# A helical minibinder on a bacterial DUF302 protein

The binder covers a largely hydrophobic surface of its target, a bacterial DUF302 domain-containing protein. Strands supply aliphatic and aromatic side chains to this surface, while the neighbouring helices and loops mix leucines and prolines with polar and charged groups.

Target sequence: MTPNSDNGIMSIPSRQSVDKTLEKLQAMLRAKDVAVFALIDHSGEAAKAGMKMPPTKVLIFGNPKAGTPLMLAAPSLAIDLPLKILVWEDTQNKVWISYNTPEYLQKRHGVP

Starting binder sequence: MEEEESEEERKRRILKLLFLYMAIQLYVINRFKFSGGSMSEEELEEVIEEARRKYRERVGGDSEEFDRRIDELFR

This is the structural model for those sequences.
Amino acid sequence: MTPNSDNGIMSIPSRQSVDKTLEKLQAMLRAKDVAVFALIDHSGEAAKAGMKMPPTKVLIFGNPKAGTPLMLAAPSLAIDLPLKILVWEDTQNKVWISYNTPEYLQKRHGVP
Amino acid sequence: MEEEESEEERKRRILKLLFLYMAIQLYVINRFKFSGGSMSEEELEEVIEEARRKYRERVGGDSEEFDRRIDELFR
């Protein structure tokens, strides 16, 4: 069953915590020498500001060999790159992995 | 920008580049499902073959080119 893509986001469930899910994703990326550019910890930043939210983190990754020629050919894509995966816990404590679909990026940036 | 490239050739090149870059994401997502037991080996092979089919249909490349380009991105 595939989540609908009306908003350009696809989500799959994870049976692991947010942090464990990220650990596994990063290990898979490292095993294939895919660069991890950043890990954005929204829930950690909320905590620094004295606010509480469920664990919510964005893994930002890619390969400049693929990304650079793409952005040279279609510069507006840079607003949505590098690739990113959101790992988050909903209000029912269910963990999700969410990402932009290729069709969404294609449509948004006028790529046929 | 290449001066000899037609507008339609440029659009296909952009699509190829986007498809290949986002294949990294496809790989990670499906490897996660497979390693977690929510996807069988047969289902994983179906996803890979569907990616090859989409590459042929949307980009015009063959499966050997697809596999080679993916290997280059991962090494």

The binder has 75 residues and meets the target mainly through the first of its three helices. Every structure and every effect on binding described here is computed, not measured. Each design is made from, and compared with, the best one so far, called the template. Substitutions always refer to the binder.

## Along the first helix

F32→S ranks far lower than the starting template. Late in the first helix, the phenylalanine ring lies among target S14, T21, K24, L25, M28 and I97. With serine, the binder cannot be placed reliably, probably because a small polar group leaves this mostly nonpolar pocket unfilled.

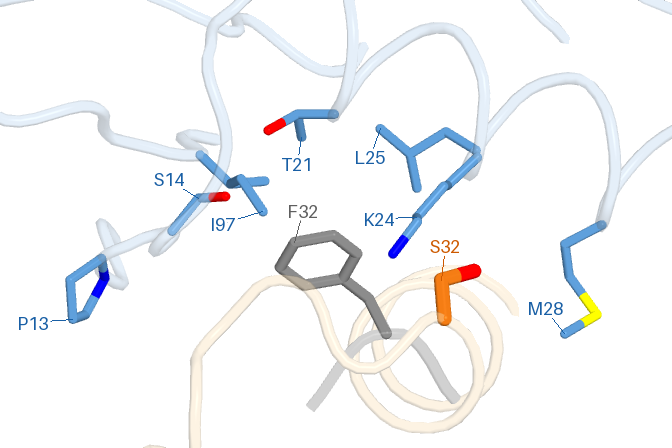
F32→S, with the old side chain in gray, the new one in orange, and target residues including T21, L25, M28 and I97 in blue. In every panel, a dashed line is a polar contact in that particular model; the discussion ignores those that don't recur across predictions.

M22→Y is expected to reduce affinity greatly. Midway along the helix, methionine rests against target T101, P102 and L105. The tyrosine design has no dependable bound model, so one can only infer that a rigid ring fits poorly where a flexible chain can adapt.

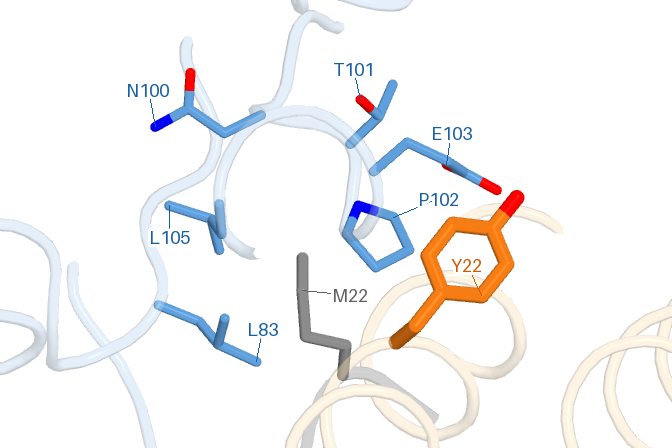
M22→Y beside target T101, P102 and L105.

L15→Q leaves the ranking about the same. Leucine touches target Q106, whereas glutamine meets target V111 and P112 and hydrogen-bonds to the P112 backbone. The exchange appears to be an even one, and the template keeps leucine.

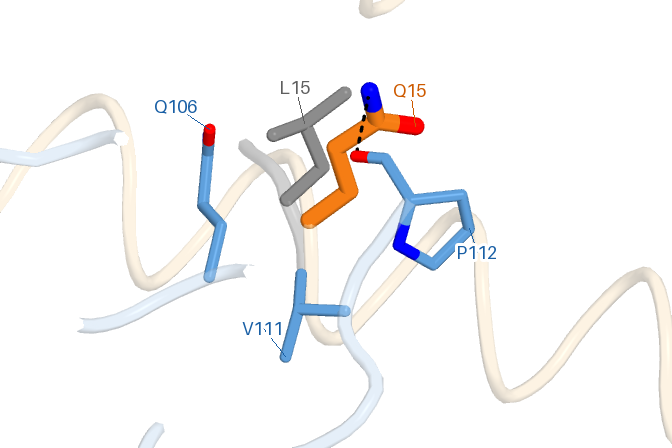
L15→Q with target Q106, V111 and P112.

With V28→M, the design ranks far lower. Valine sits against target L29, and the methionine variant yields no trustworthy arrangement of the two chains. The space may admit a compact side chain but not a longer one, however hydrophobic.

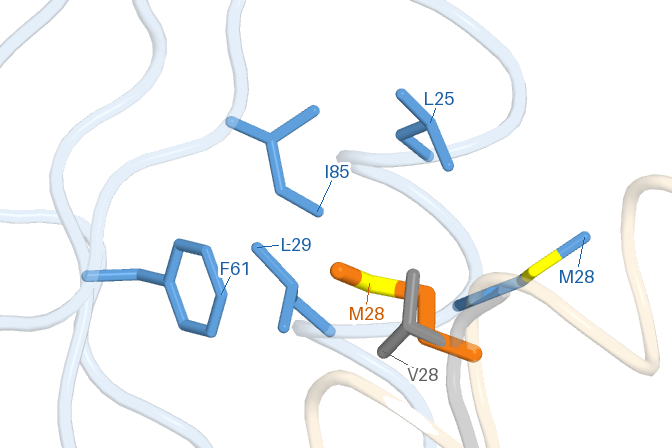
V28→M near target L25, L29 and F61.

F32→W ranks lower. Tryptophan keeps an aromatic ring at the position facing target T21, L25, M28 and I97, but the binder's placement becomes uncertain. Taken with the larger loss for serine, this suggests that the pocket prefers a nonpolar ring of about phenylalanine's size.

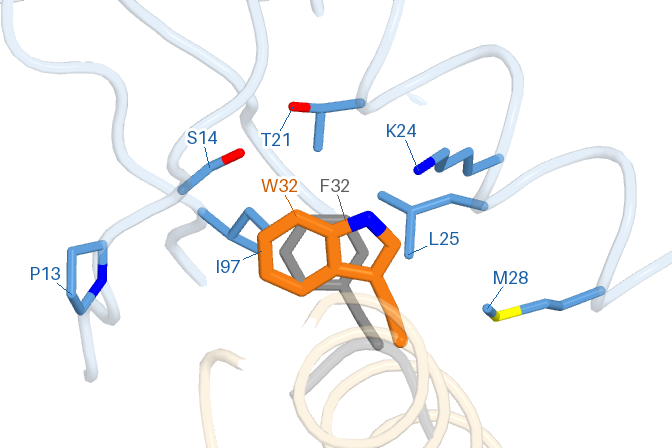
F32→W among target T21, K24, L25, M28 and I97.

## The third helix

L73→F brings a large drop in predicted affinity. In the template, this third-helix leucine touches target A66, and its backbone hydrogen-bonds to target N63. Phenylalanine has the same backbone groups, so its bulk is the likelier problem, although the modelled complex is too uncertain to show this.

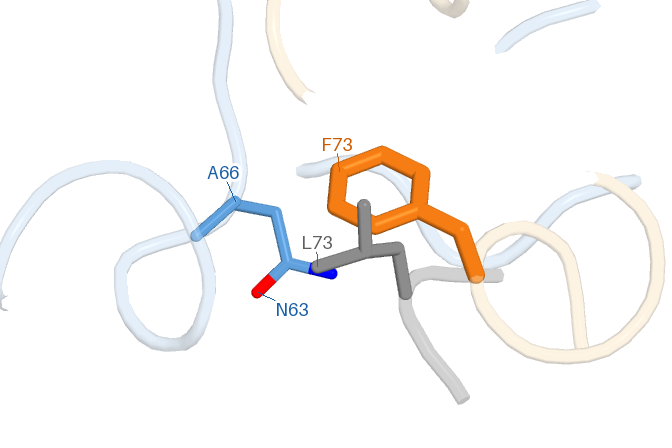
L73→F beside target N63 and A66.

## The target's strands and the adjoining helix

Q25→V ranks level with the template and is not carried forward. Glutamine contacts target Y99 and hydrogen-bonds to the backbone of target N100. Valine gives up that bond for nonpolar contact with target F61, L83, I85 and Y99, which plausibly compensates. Elsewhere, binder R10 gains a hydrogen bond to the target A73 backbone, and binder I29 loses target I85.

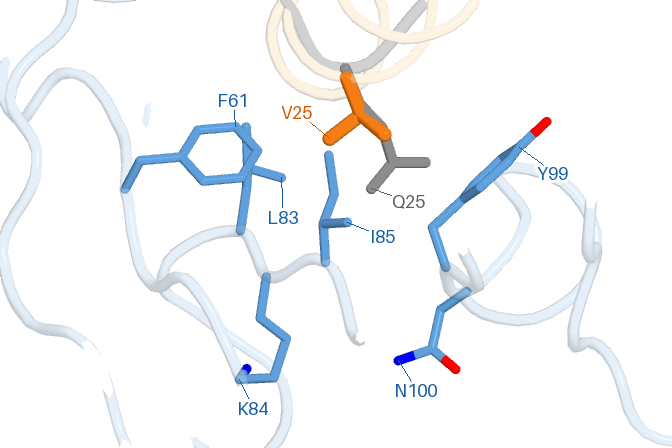
Q25→V with target F61, L83, I85, Y99 and N100.

Y27→W ranks higher and becomes the template. Tyrosine at this first-helix position has no consistent partner, while the larger indole reaches target M28 and K32, whose long side chains offer nonpolar surface. Binder R31 also meets target M28, and binder R10 hydrogen-bonds to the target A73 backbone, so the benefit may extend beyond the ring itself.

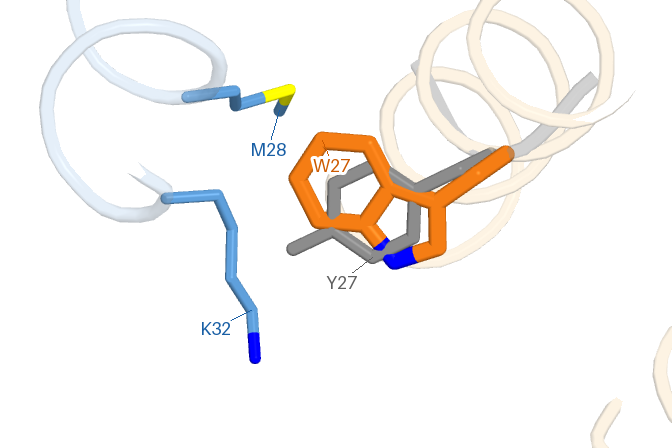
Y27→W beside target M28 and K32.

## The two ends of the first helix

K11→R + G36→D is expected to enhance affinity, and both substitutions enter the template. Arginine lies against target P112, as lysine does. At the other end of the helix, where glycine has no steady contact, aspartate touches target R15 and hydrogen-bonds to its backbone and to target Q16. Binder V28 also gains target M28. The new hydrogen bonds are a plausible explanation, but neither substitution is tested alone.

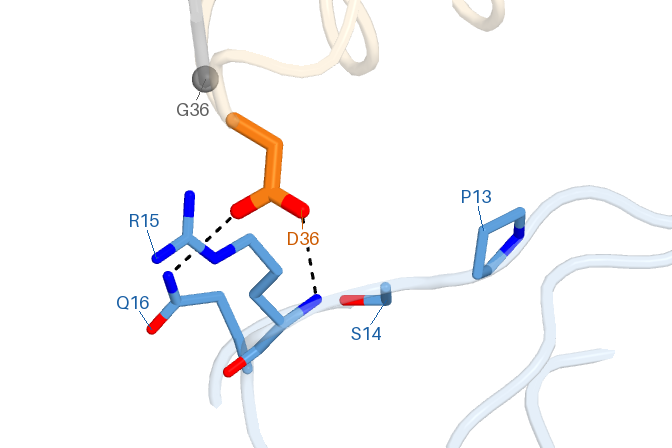
G36→D near target S14, R15 and Q16.

R10→F ranks lower. Early in the helix, arginine hydrogen-bonds to the backbone of target A73. Phenylalanine still touches that residue but cannot donate a hydrogen bond, and nonpolar contact with an alanine seems a poor replacement.

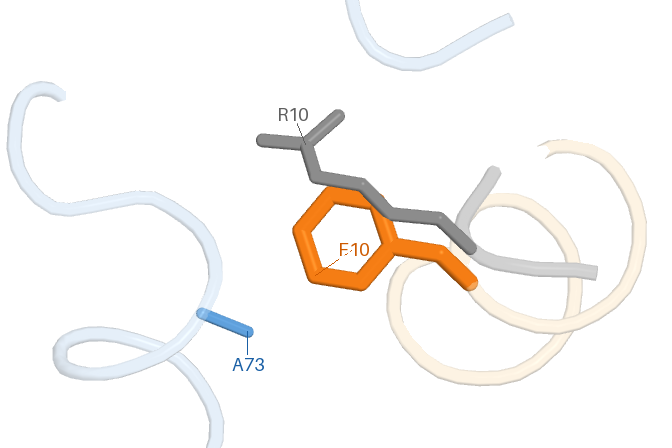
R10→F beside target A73.

## The hydrophobic face and its margins

L18→F ranks higher and is carried forward. Leucine contacts target L70 and Q106; phenylalanine keeps both and extends to target L77, P102, L105 and V111. The ring appears to fill a hydrophobic hollow that leucine only partly occupies. Its neighbours adjust: binder I14 trades target A74 and V111 for P112, and binder L15 draws away from target Q106. Binder Q25 and V28 gain target L83 and F61, respectively.

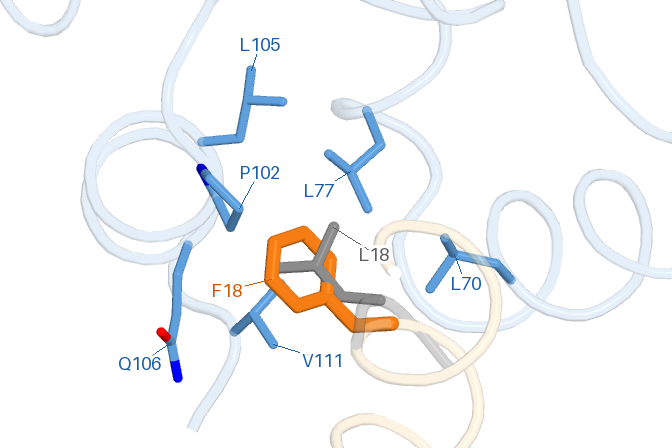
L18→F among target L70, L77, P102, L105, Q106 and V111.

I29→W is expected to reduce affinity sharply. Isoleucine lies on the target's strands at I85 and Y99. Tryptophan keeps target Y99 but exchanges I85 for I12 and I97, while binder V28 loses target F61 and binder R31 loses target M28. The bulky indole may unseat this stretch of helix.

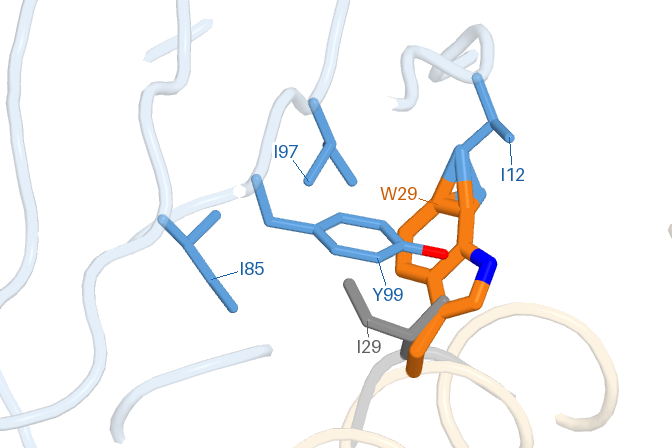
I29→W with target I12, I85, I97 and Y99.

R31→K makes no appreciable difference to the ranking, so arginine stays. Both side chains touch target M28, and the methylene stem of either basic residue presumably serves.

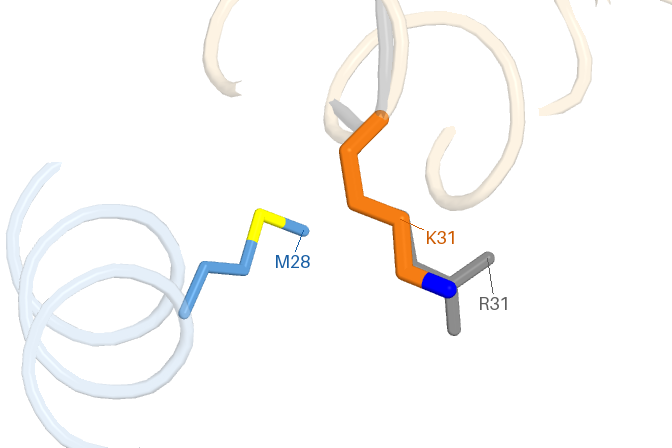
R31→K beside target M28.

The design with I14→R + F18→A ranks lower. Arginine keeps isoleucine's contact with target A73 but not P112, and alanine retains only target Q106 of the ring's partners. Other contacts shift: binder R11 loses target P112, binder M22 and I24 lose target L83, and binder L26 gains target P102. Emptying the hollow at binder position 18 would agree with the preference for phenylalanine over leucine, but the new charge at position 14 may also contribute.

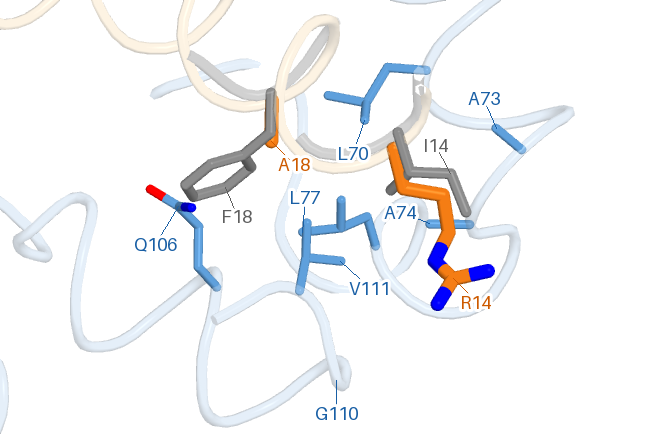
I14→R + F18→A near target L70, A73, L77, Q106 and V111.

M22→R + R58→H ranks far lower. Methionine contacts target L83, P102 and L105, of which arginine keeps only P102. On the binder's second helix, R58 grazes target Q106, and histidine finds no steady partner. Binder Q25 also moves its hydrogen bond from the backbone of target N100 to that of K84. A charge in methionine's nonpolar site is a likely cost, though the two substitutions are not separated.

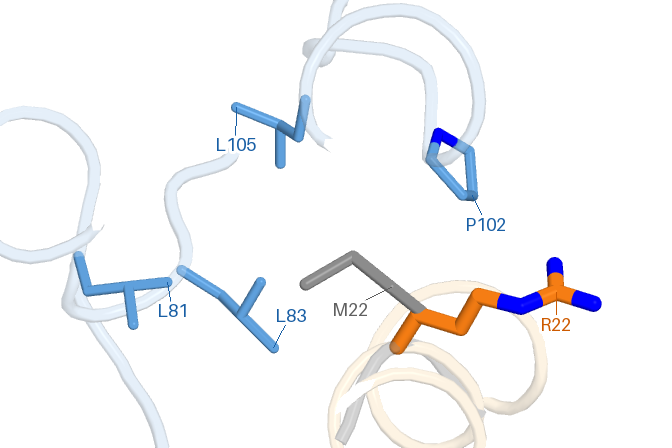
M22→R among target L81, L83, P102 and L105.

W27→Y ranks higher, returning the starting residue to the template. Like tryptophan, tyrosine now contacts target M28 and K32, and it adds a hydrogen bond to the M28 backbone. Binder K54 gains a salt bridge with target E103, and binder I14 and V28 gain target V111 and L25, respectively. Meanwhile binder F18 loses target L77, and binder L73 leaves target N63 and A66. The order of the two rings has thus reversed, perhaps because the intervening substitutions at positions 11, 18 and 36 seat the helix so that tyrosine can reach the target.

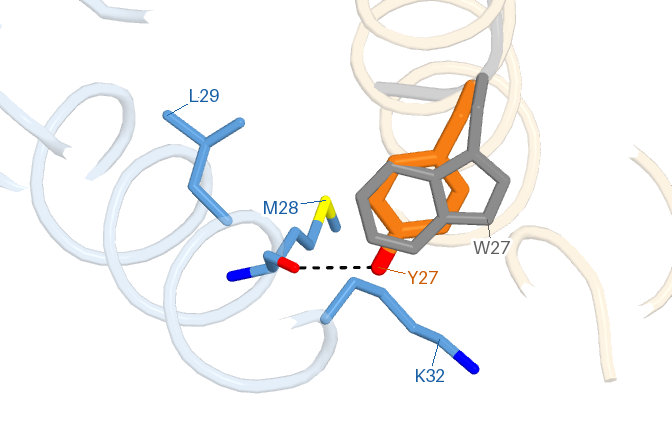
W27→Y with target M28, L29 and K32.

Q25→F leaves predicted affinity essentially unchanged, and glutamine is retained. The ring keeps target L83 and Y99 and adds F61, I85 and P102, but forfeits the hydrogen bond to target N100. Binder V28 also loses target L25. As with valine, wider nonpolar contact seems to balance the missing bond.

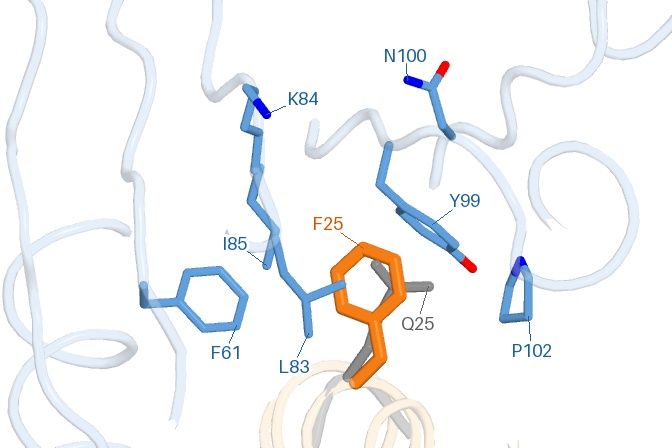
Q25→F among target F61, L83, I85, Y99 and P102.

L15→A is expected to reduce affinity. Leucine only brushes target Q106, V111 and P112, and alanine only P112, so the local contacts explain little. Further off, binder Y27 loses its contact and hydrogen bond with target M28, and binder I14 loses target V111, while binder F18 and L73 recover their earlier partners. A longer side chain here, whether leucine or glutamine, may help to position the helix.

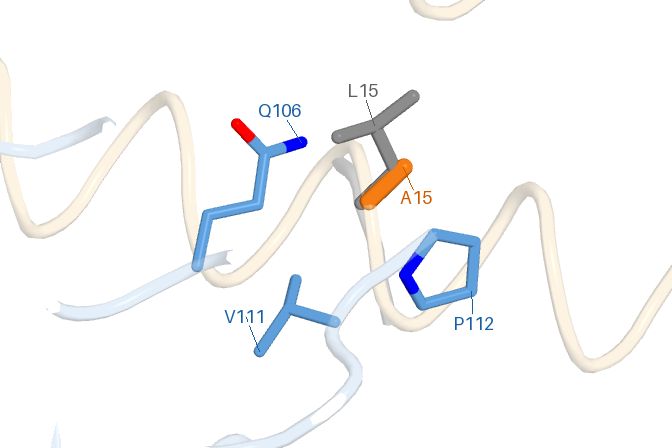
L15→A near target Q106, V111 and P112.

## The interface as a whole

The best design carries K11→R + L18→F + G36→D, with tyrosine at position 27 as at the start. It ranks far higher than the starting binder, and its interface is predicted with confidence.

Final binder sequence: MEEEESEEERRRRILKLFFLYMAIQLYVINRFKFSDGSMSEEELEEVIEEARRKYRERVGGDSEEFDRRIDELFR

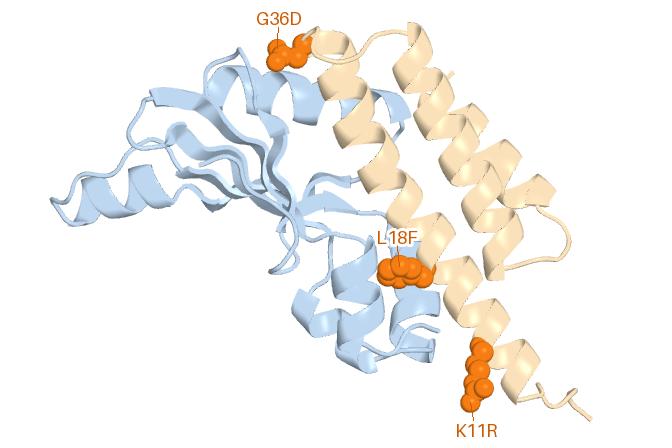
The final complex, with the target in pale blue, the binder in pale orange, and side chains that differ from the start as orange spheres.

The predictions favor a long helix whose hydrophobic side chains are matched in size to the target. On the binder, this means phenylalanine at 18 and 32, flexible methionine at 22, and compact branched residues at 28 and 29. Binder L17, Y21 and I24 complete this face but are never varied, and I14 is changed only in a pair.

At the ends of the helix, the predictions favor hydrogen bonds: from binder R10 to the target A73 backbone, and from binder D36, introduced together with R11, to target R15 and Q16. Binder position 27 suits tyrosine or tryptophan, depending on the surrounding sequence. In the templates tested, position 25 accepts glutamine, valine or phenylalanine, position 31 arginine or lysine, and position 15 leucine or glutamine.

The changes to avoid on the binder are added bulk at 22, 28, 29, 32 and 73, very small side chains at 15, 32 and probably 18, loss of the hydrogen-bond donor at 10, and probably a charge at 22.